The target is hydroxyisourate hydrolase from Micromonospora.

Target sequence: MSVSVRVIDGIYGRPAAGLTVTLSREFDGEFVRRWTGRADENGQVLSLRELSLPHGPYRLEFDLAEYFSTLGYAPQNSAIGVCFTANRGHVYRITLLVSPANCIIFSEAGQ

Starting nanobody, numbered sequentially along its chain: QVQLQESGGGLVQAGGSLRLSCAASGNISSINAVGWYRQAPGKEREFVAAITRRGRAEYADSVKGRFTISRDNAKNTVYLQMNSLKPEDTAVYYCASNTIEYWGQGTQVTVSS

A model of the two together, with the target as the first chain:
Amino acid sequence: MSVSVRVIDGIYGRPAAGLTVTLSREFDGEFVRRWTGRADENGQVLSLRELSLPHGPYRLEFDLAEYFSTLGYAPQNSAIGVCFTANRGHVYRITLLVSPANCIIFSEAGQ
Amino acid sequence: QVQLQESGGGLVQAGGSLRLSCAASGNISSINAVGWYRQAPGKEREFVAAITRRGRAEYADSVKGRFTISRDNAKNTVYLQMNSLKPEDTAVYYCASNTIEYWGQGTQVTVSS
Repeated sequence: MSVSVRVIDGIYGRPAAGLTVTLSREFDGEFVRRWTGRADENGQVLSLRELSLPHGPYRLEFDLAEYFSTLGYAPQNSAIGVCFTANRGHVYRITLLVSPANCIIFSEAGQ
Repeated sequence: QVQLQESGGGLVQAGGSLRLSCAASGNISSINAVGWYRQAPGKEREFVAAITRRGRAEYADSVKGRFTISRDNAKNTVYLQMNSLKPEDTAVYYCASNTIEYWGQGTQVTVSS
């Protein structure tokens, strides 16, 4: 499975460049960090999209507190976690629209 | 609060071996899985291997069969045995756990041809 991520800053209506994203895989009842990086100037995490994920349970984590603190805000949600199952041959697309007071998550899975 | 410290890096010729250590300041059995990661210059940090609290191990495809991760709870240490080293294994190696939100300074591994 491949995963496509886009993060949008809802205060300014722009990509949330620099926002930290972490991917973990559940293994033997524990989460193991597999990848971490930052959203680019388009709000995307292209190196994550290039990973081929084995079948199984995963968690994406988005660090809102770090991102918004540089803008002088303390967000209601310090982090957002999205759990999903990776299936072979599928693409998982996730878009976050985030602000200090709001979070909207849109996800779509397909072949 | 448990802290993790990497050691054991160095300069080695291709085909050689090194053993890295990840020492915990507290009881390592109280932390979740411990992973090894590496970062080569100009590249993103990548997953290398992990060992769970129960002793199950997993490896990145690029190191499978050459690297072995192990856990010694009596010594509060996780080890990464690296055999058949290649120049592309040159990187700073880090150990971390999901319950610890920081990265240490890492330990430099340099593999010369």

All structures and binding effects here are computed estimates, untested by experiment.

## Mutant 1: R53->K + R54->H

In the binder's CDR2, R53 hydrogen-bonds through its backbone to target E30, and R54 forms a salt bridge with target D28. The variant's predicted affinity probably stays level with the running best, the starting design, which we keep. K53 only grazes E30, but H54 hydrogen-bonds to D28, which may compensate for the lost bridge.

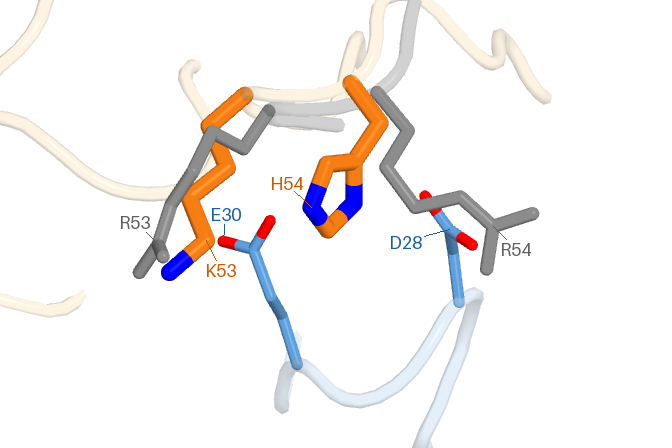
R53->K + R54->H beside target D28 and E30, with old side chains gray, new ones orange and target residues blue. In every panel, a dashed line is a polar contact in that particular model; the discussion ignores those that don't recur across predictions.

## Mutant 2: A33->L + T52->N

Binder A33, in CDR1, rests against target E30 and makes a backbone hydrogen bond to it. T52 packs against target F27 and D28, hydrogen-bonding to the latter. Due to these mutations, the modeled interaction is undermined. L33 touches target V32 instead, N52 keeps only its hydrogen bond, and binder R53 releases E30. New bonds from binder N32 and R54 apparently cannot make up for this.

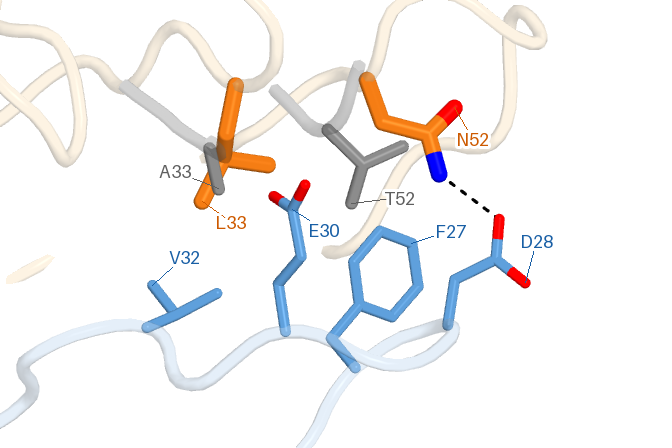
A33->L + T52->N beside target F27, D28, E30 and V32.

## Mutant 3: T52->A + N98->R

Binder T52 holds target F27 and D28, while N98, in CDR3, hydrogen-bonds to the backbone of target F31. Bottom line: much poorer predicted binding. No reliable pose emerges. Alanine lacks threonine's hydroxyl, and arginine brings positive charge toward an arginine-rich strand, so either could be responsible.

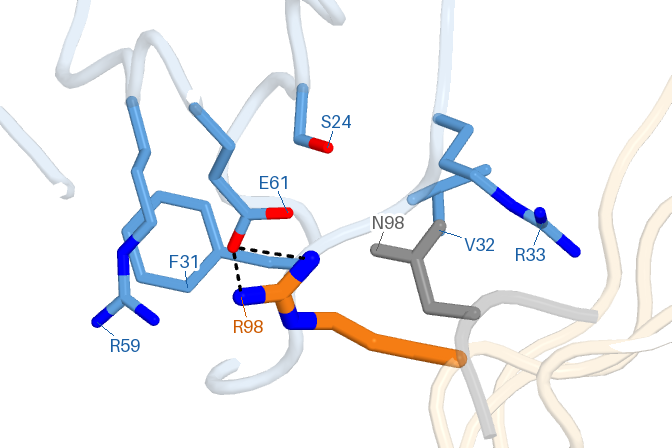
N98->R with target S24, F31, V32, R33, R59 and E61.

## Mutant 4: T52->I + R56->K

Binder T52 and R56 both lie against target F27 and D28. This variant's computed affinity probably sinks below the running best. K56 gains a salt bridge to D28, but I52 cannot hydrogen-bond there. Isoleucine also touches target E30, which binder A33 and R53 release, suggesting that its bulk disturbs the fit.

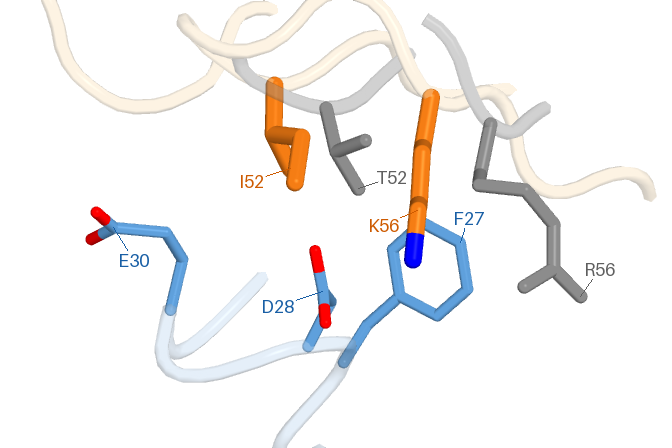
T52->I + R56->K beside target F27, D28 and E30.

## Mutant 5: E58->D + I100->G

Binder E58, in CDR2, forms salt bridges with target R25 and R34 and touches F27. I100, in CDR3, hydrogen-bonds through its backbone to target R33. With these mutations, the modeled interaction is reinforced, and this becomes the running best. D58 and G100 preserve those contacts, while binder A33 loses its packing against target E30, so contacts do not explain the gain. A shorter acid may hold the arginines more snugly, or glycine may relax CDR3.

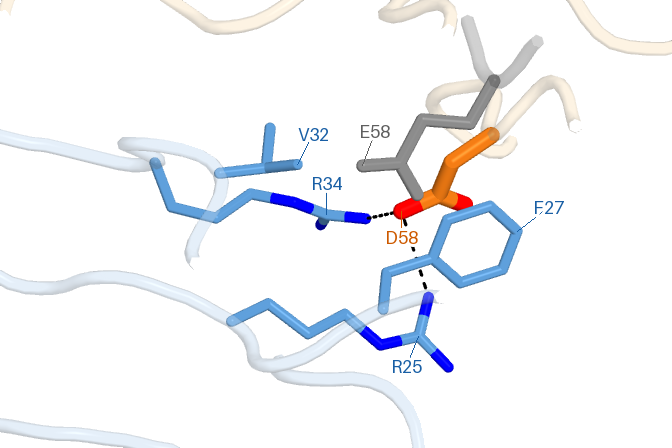
E58->D with target R25, F27, V32 and R34.

## Mutant 6: N32->D + A33->T

Binder N32 leans on target E30, and A33 bonds to it through the backbone. The predicted bottom line is far poorer binding. T33 adds hydrogen bonds, but D32 puts a negative charge beside E30. The pose shifts, separating framework Y37 from target R33 and framework E44 from target W35. Repulsion, extra bulk or both may be responsible.

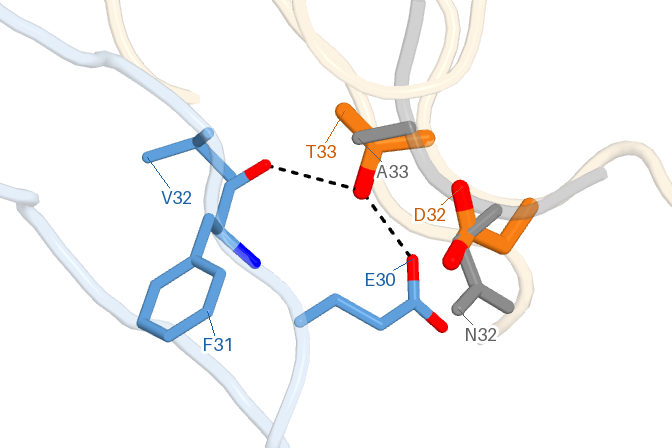
N32->D + A33->T beside target E30, F31 and V32.

## Mutant 7: S97->A + T99->I

In CDR3, S97 brushes target R33, and T99 has no stable contact. Affinity is predicted to sink below the running best. A97 makes no lasting contact, while I99 packs against target F31 and R33 and bonds to R33 through its backbone. However, binder N98 and G100 lose their hydrogen bonds, suggesting an unfavorable rearrangement of the loop.

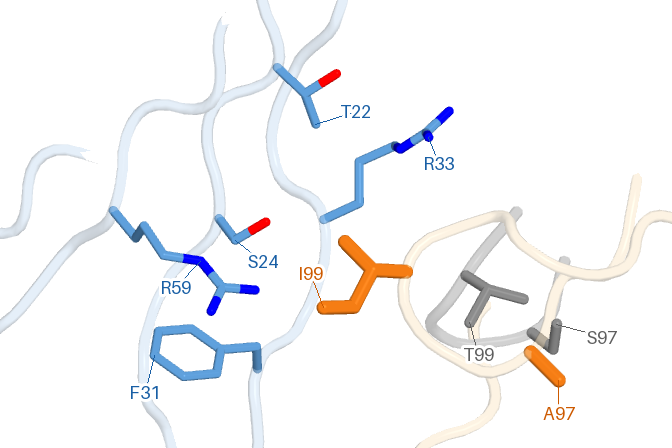
S97->A + T99->I with target T22, S24, F31, R33 and R59.

## Mutant 8: R53->D + A57->Y

Binder R53 makes its backbone bond to target E30, and A57 grazes target F27. These mutations severely undermine the predicted interaction, leaving no trustworthy pose. Lysine was tolerated at 53, whereas aspartate may be repelled by the acidic target residues nearby. Tyrosine could also crowd the interface.

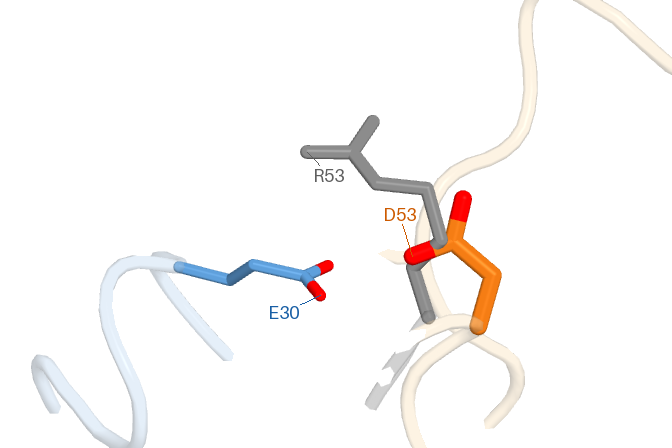
R53->D near target E30, superimposed on the earlier design's pose.

## Mutant 9: S29->F + R56->K

Binder S29, in CDR1, has no lasting target contact, while R56 rests on target F27 and D28. Bottom line: predicted binding is essentially unaffected, and the running best stays. F29 remains unengaged, and K56 preserves the packing. This tolerance of lysine points to T52->I as the likelier problem in mutant 4.

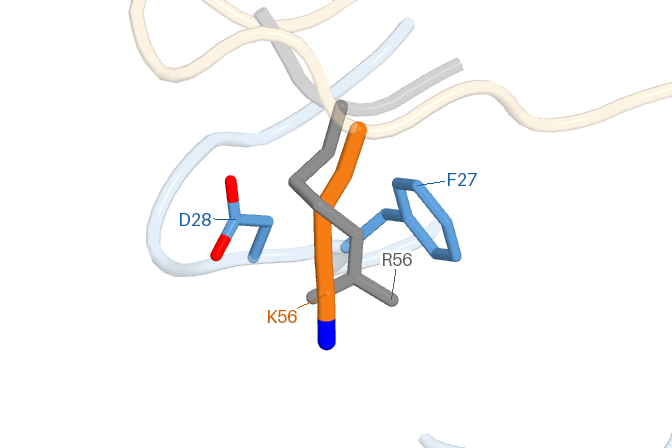
R56->K beside target F27 and D28.

## Mutant 10: A50->M + D58->W

Binder A50, in CDR2, touches target V32, and D58 bridges target R25 and R34. The variant's predicted affinity falls far below the running best. No dependable pose is found. Tryptophan cannot form salt bridges, and both larger side chains may obstruct the approach.

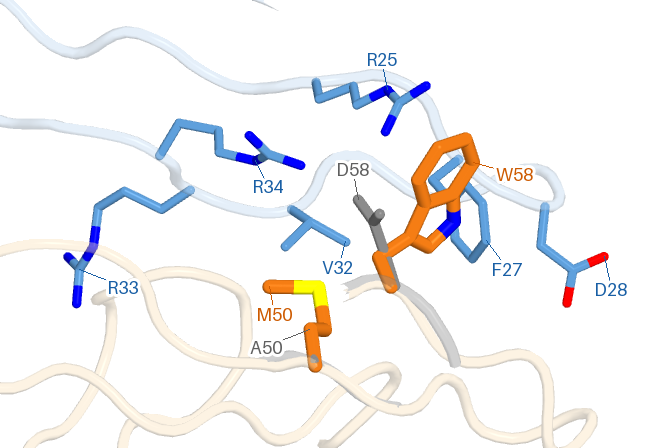
A50->M + D58->W near target R25, F27, D28, V32, R33 and R34, overlaid on the earlier pose.

## Mutant 11: A57->N + Y59->D

Binder A57 and Y59 lightly touch target F27 and R34, respectively. Due to this pair, the computed interaction is weakened. The replacements remain peripheral, and D59 gains no salt bridge. Elsewhere, binder E44 and R53 lose hydrogen bonds and T52 loses packing, so the original residues may support the interface indirectly.

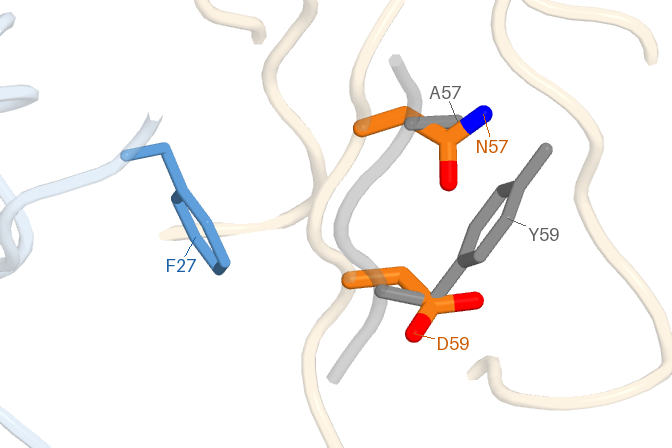
A57->N + Y59->D with target F27.

## Mutant 12: D58->E + Y59->T

Binder D58 pairs with target R25 and R34, with Y59 at the edge of R34. Bottom line on restoring glutamate alongside Y59->T: poorer predicted binding. E58 keeps both bridges, and T59 has no stable contact, which explains little. A preference for aspartate would fit mutant 5, but losing tyrosine would fit mutant 11.

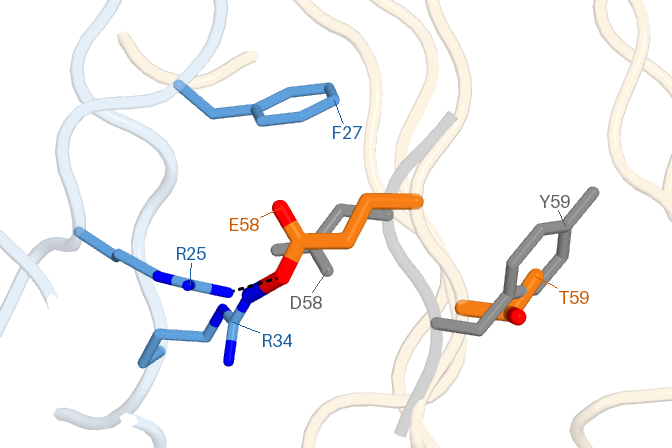
D58->E + Y59->T with target R25, F27 and R34.

## Mutant 13: I31->L + N98->G

Binder I31, in CDR1, has no consistent contact, while N98 hydrogen-bonds to the backbone of target F31. This variant's modeled affinity probably rises above the running best, so both mutations carry forward. L31 stays unengaged. G98 forms a backbone-to-backbone hydrogen bond with target R33, while binder G100 loses its bond to that residue. Glycine plausibly lets CDR3 approach the target strand more closely, though leucine may contribute indirectly.

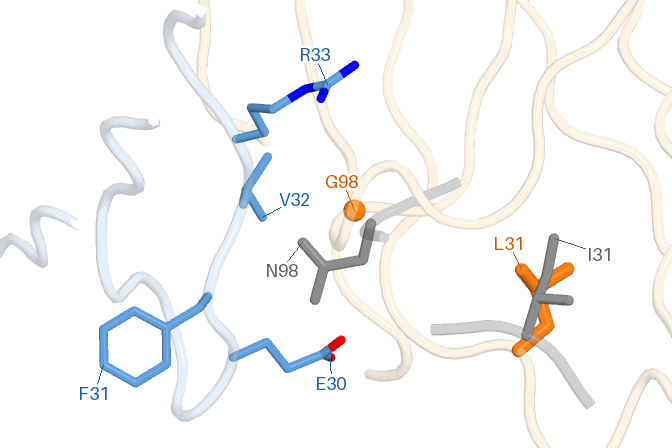
I31->L + N98->G with target E30, F31, V32 and R33.

## Mutant 14: A33->R + D58->W

Binder A33 bonds to target E30, and D58 pairs with target R25 and R34. The mutations greatly undermine the predicted interaction, and no convincing pose remains. Arginine could in principle pair with E30, but it may not fit, and tryptophan again removes the acid at 58.

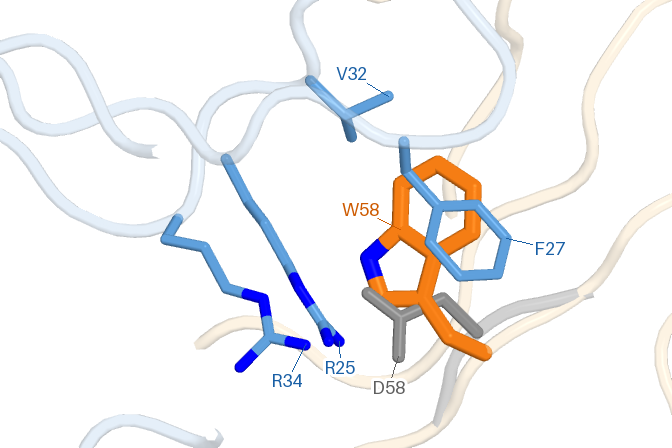
D58->W near target R25, F27, V32 and R34, placed on the earlier pose.

## Mutant 15: A33->E + G98->N

Binder A33 and G98 use their backbones to bond to target E30 and R33, respectively. The computed bottom line is much poorer binding, without a reliable pose. Asparagine at 98 was compatible with earlier poses, so suspicion falls mainly on glutamate, which adds bulk and like charge near E30.

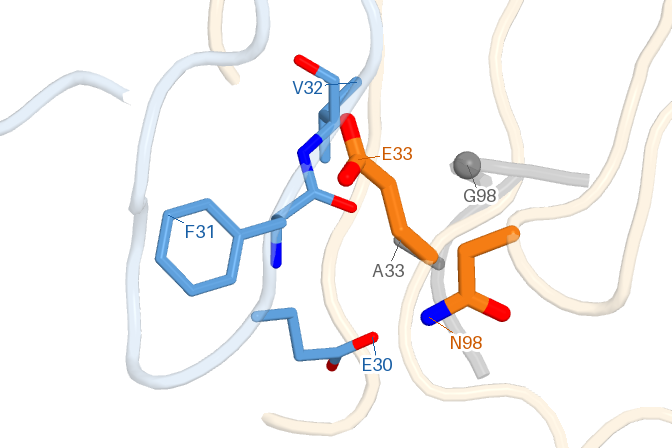
A33->E + G98->N near target E30, F31 and V32, superimposed on the earlier pose.

## Mutant 16: A33->E + R54->Y

Binder A33 bonds to target E30, and R54 forms a salt bridge with target D28. Predicted affinity drops far below the running best. Again no pose is trustworthy. The recurrence strengthens the case against glutamate at 33, although tyrosine also sacrifices the bridge.

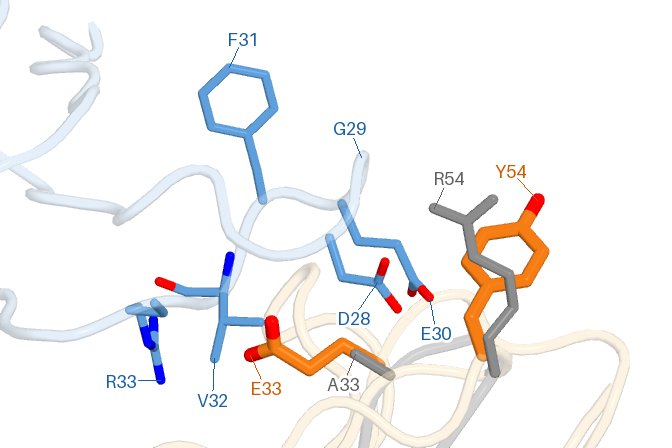
A33->E + R54->Y near target D28, G29, E30, F31, V32 and R33, overlaid on the earlier pose.

## Mutant 17: T52->D + G98->A

Binder T52 hydrogen-bonds to target D28, and G98 pairs with the backbone of target R33. Due to these mutations, the modeled interaction is badly undermined. D52 places like charge beside D28, and A98 touches target V32 without the backbone bond. Binder E44 and R53 also lose hydrogen bonds. Repulsion and an obstructing methyl group may both contribute.

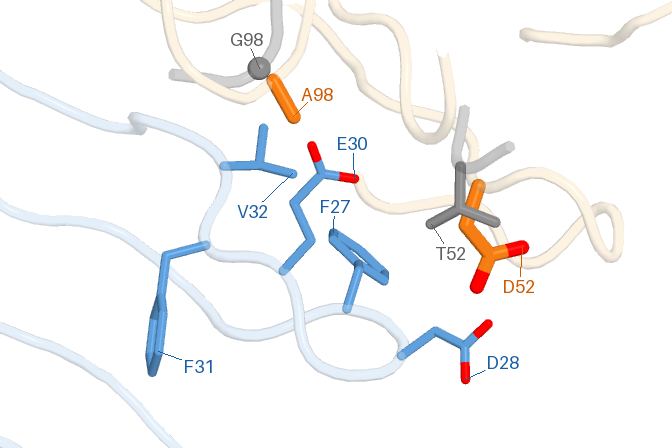
T52->D + G98->A with target F27, D28, E30, F31 and V32.

## Mutant 18: N32->I + G100->P

Binder N32 and G100 now only skim target E30 and R33, respectively. Bottom line: weaker predicted binding. I32 remains marginal, P100 makes no steady contact, and binder G98 loses its backbone bond. Proline's rigid ring may keep CDR3 from adopting the shape that bond requires.

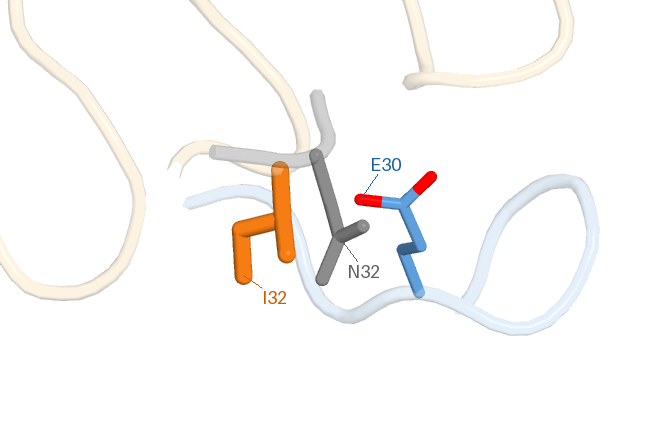
N32->I beside target E30.

## Mutant 19: R54->M + D58->R

Binder R54 pairs with target D28, and D58 with target R25 and R34. The variant's computed affinity sinks far below the running best, with no credible pose. Methionine cannot form a salt bridge, and arginine at 58 would face two positive charges, probably the greater problem.

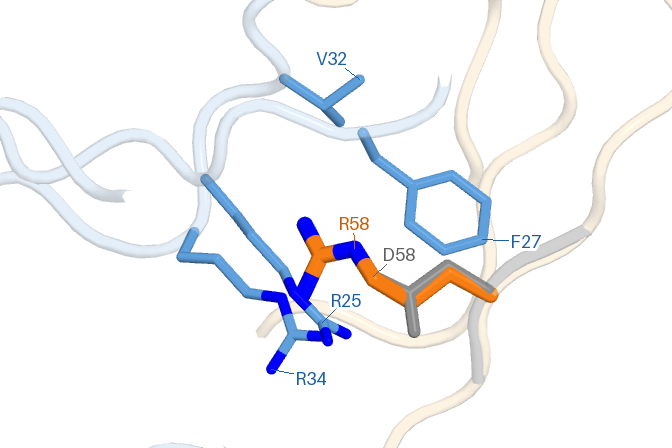
D58->R near target R25, F27, V32 and R34, placed on the earlier pose.

## What this target wants

The best design is mutant 13, carrying I31->L + E58->D + N98->G + I100->G. It is predicted to bind far better than the start, with moderate confidence in its interface.

Final sequence: QVQLQESGGGLVQAGGSLRLSCAASGNISSLNAVGWYRQAPGKEREFVAAITRRGRADYADSVKGRFTISRDNAKNTVYLQMNSLKPEDTAVYYCASGTGEYWGQGTQVTVSS

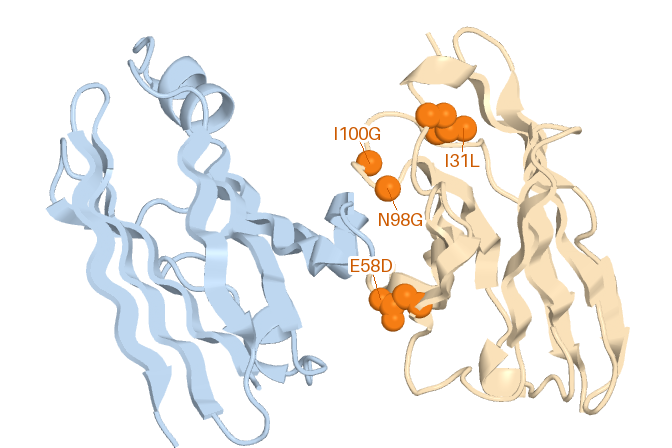
The final complex, with the target pale blue, the binder pale orange and changed side chains as orange spheres.

The predictions favor matching two oppositely charged patches. Target R25 and R34 call for an acid at binder position 58, perhaps preferably aspartate. The acidic patch of target D28 and E30 suits a small hydrogen-bond donor, threonine, at binder 52, and alanine at 33. Binder R53 supplies a backbone bond, R54 a salt bridge and R56 packing against target F27 and D28, although these three tolerate some basic or polar substitutes.

Along the target strand, the models favor glycines at binder 98 and 100, with G98 bonding to the backbone of target R33. Framework Y37 and W103 pack against that arginine, F47 against target R34, and E44 hydrogen-bonds to target W35 and S47. These framework positions were never varied.

Because mutations came in pairs, individual effects remain inferences. The predictions argue against acids at binder 32, 33, 52 and 53, enlarging 33, removing the acid at 58, replacing Y59 and stiffening CDR3 with proline.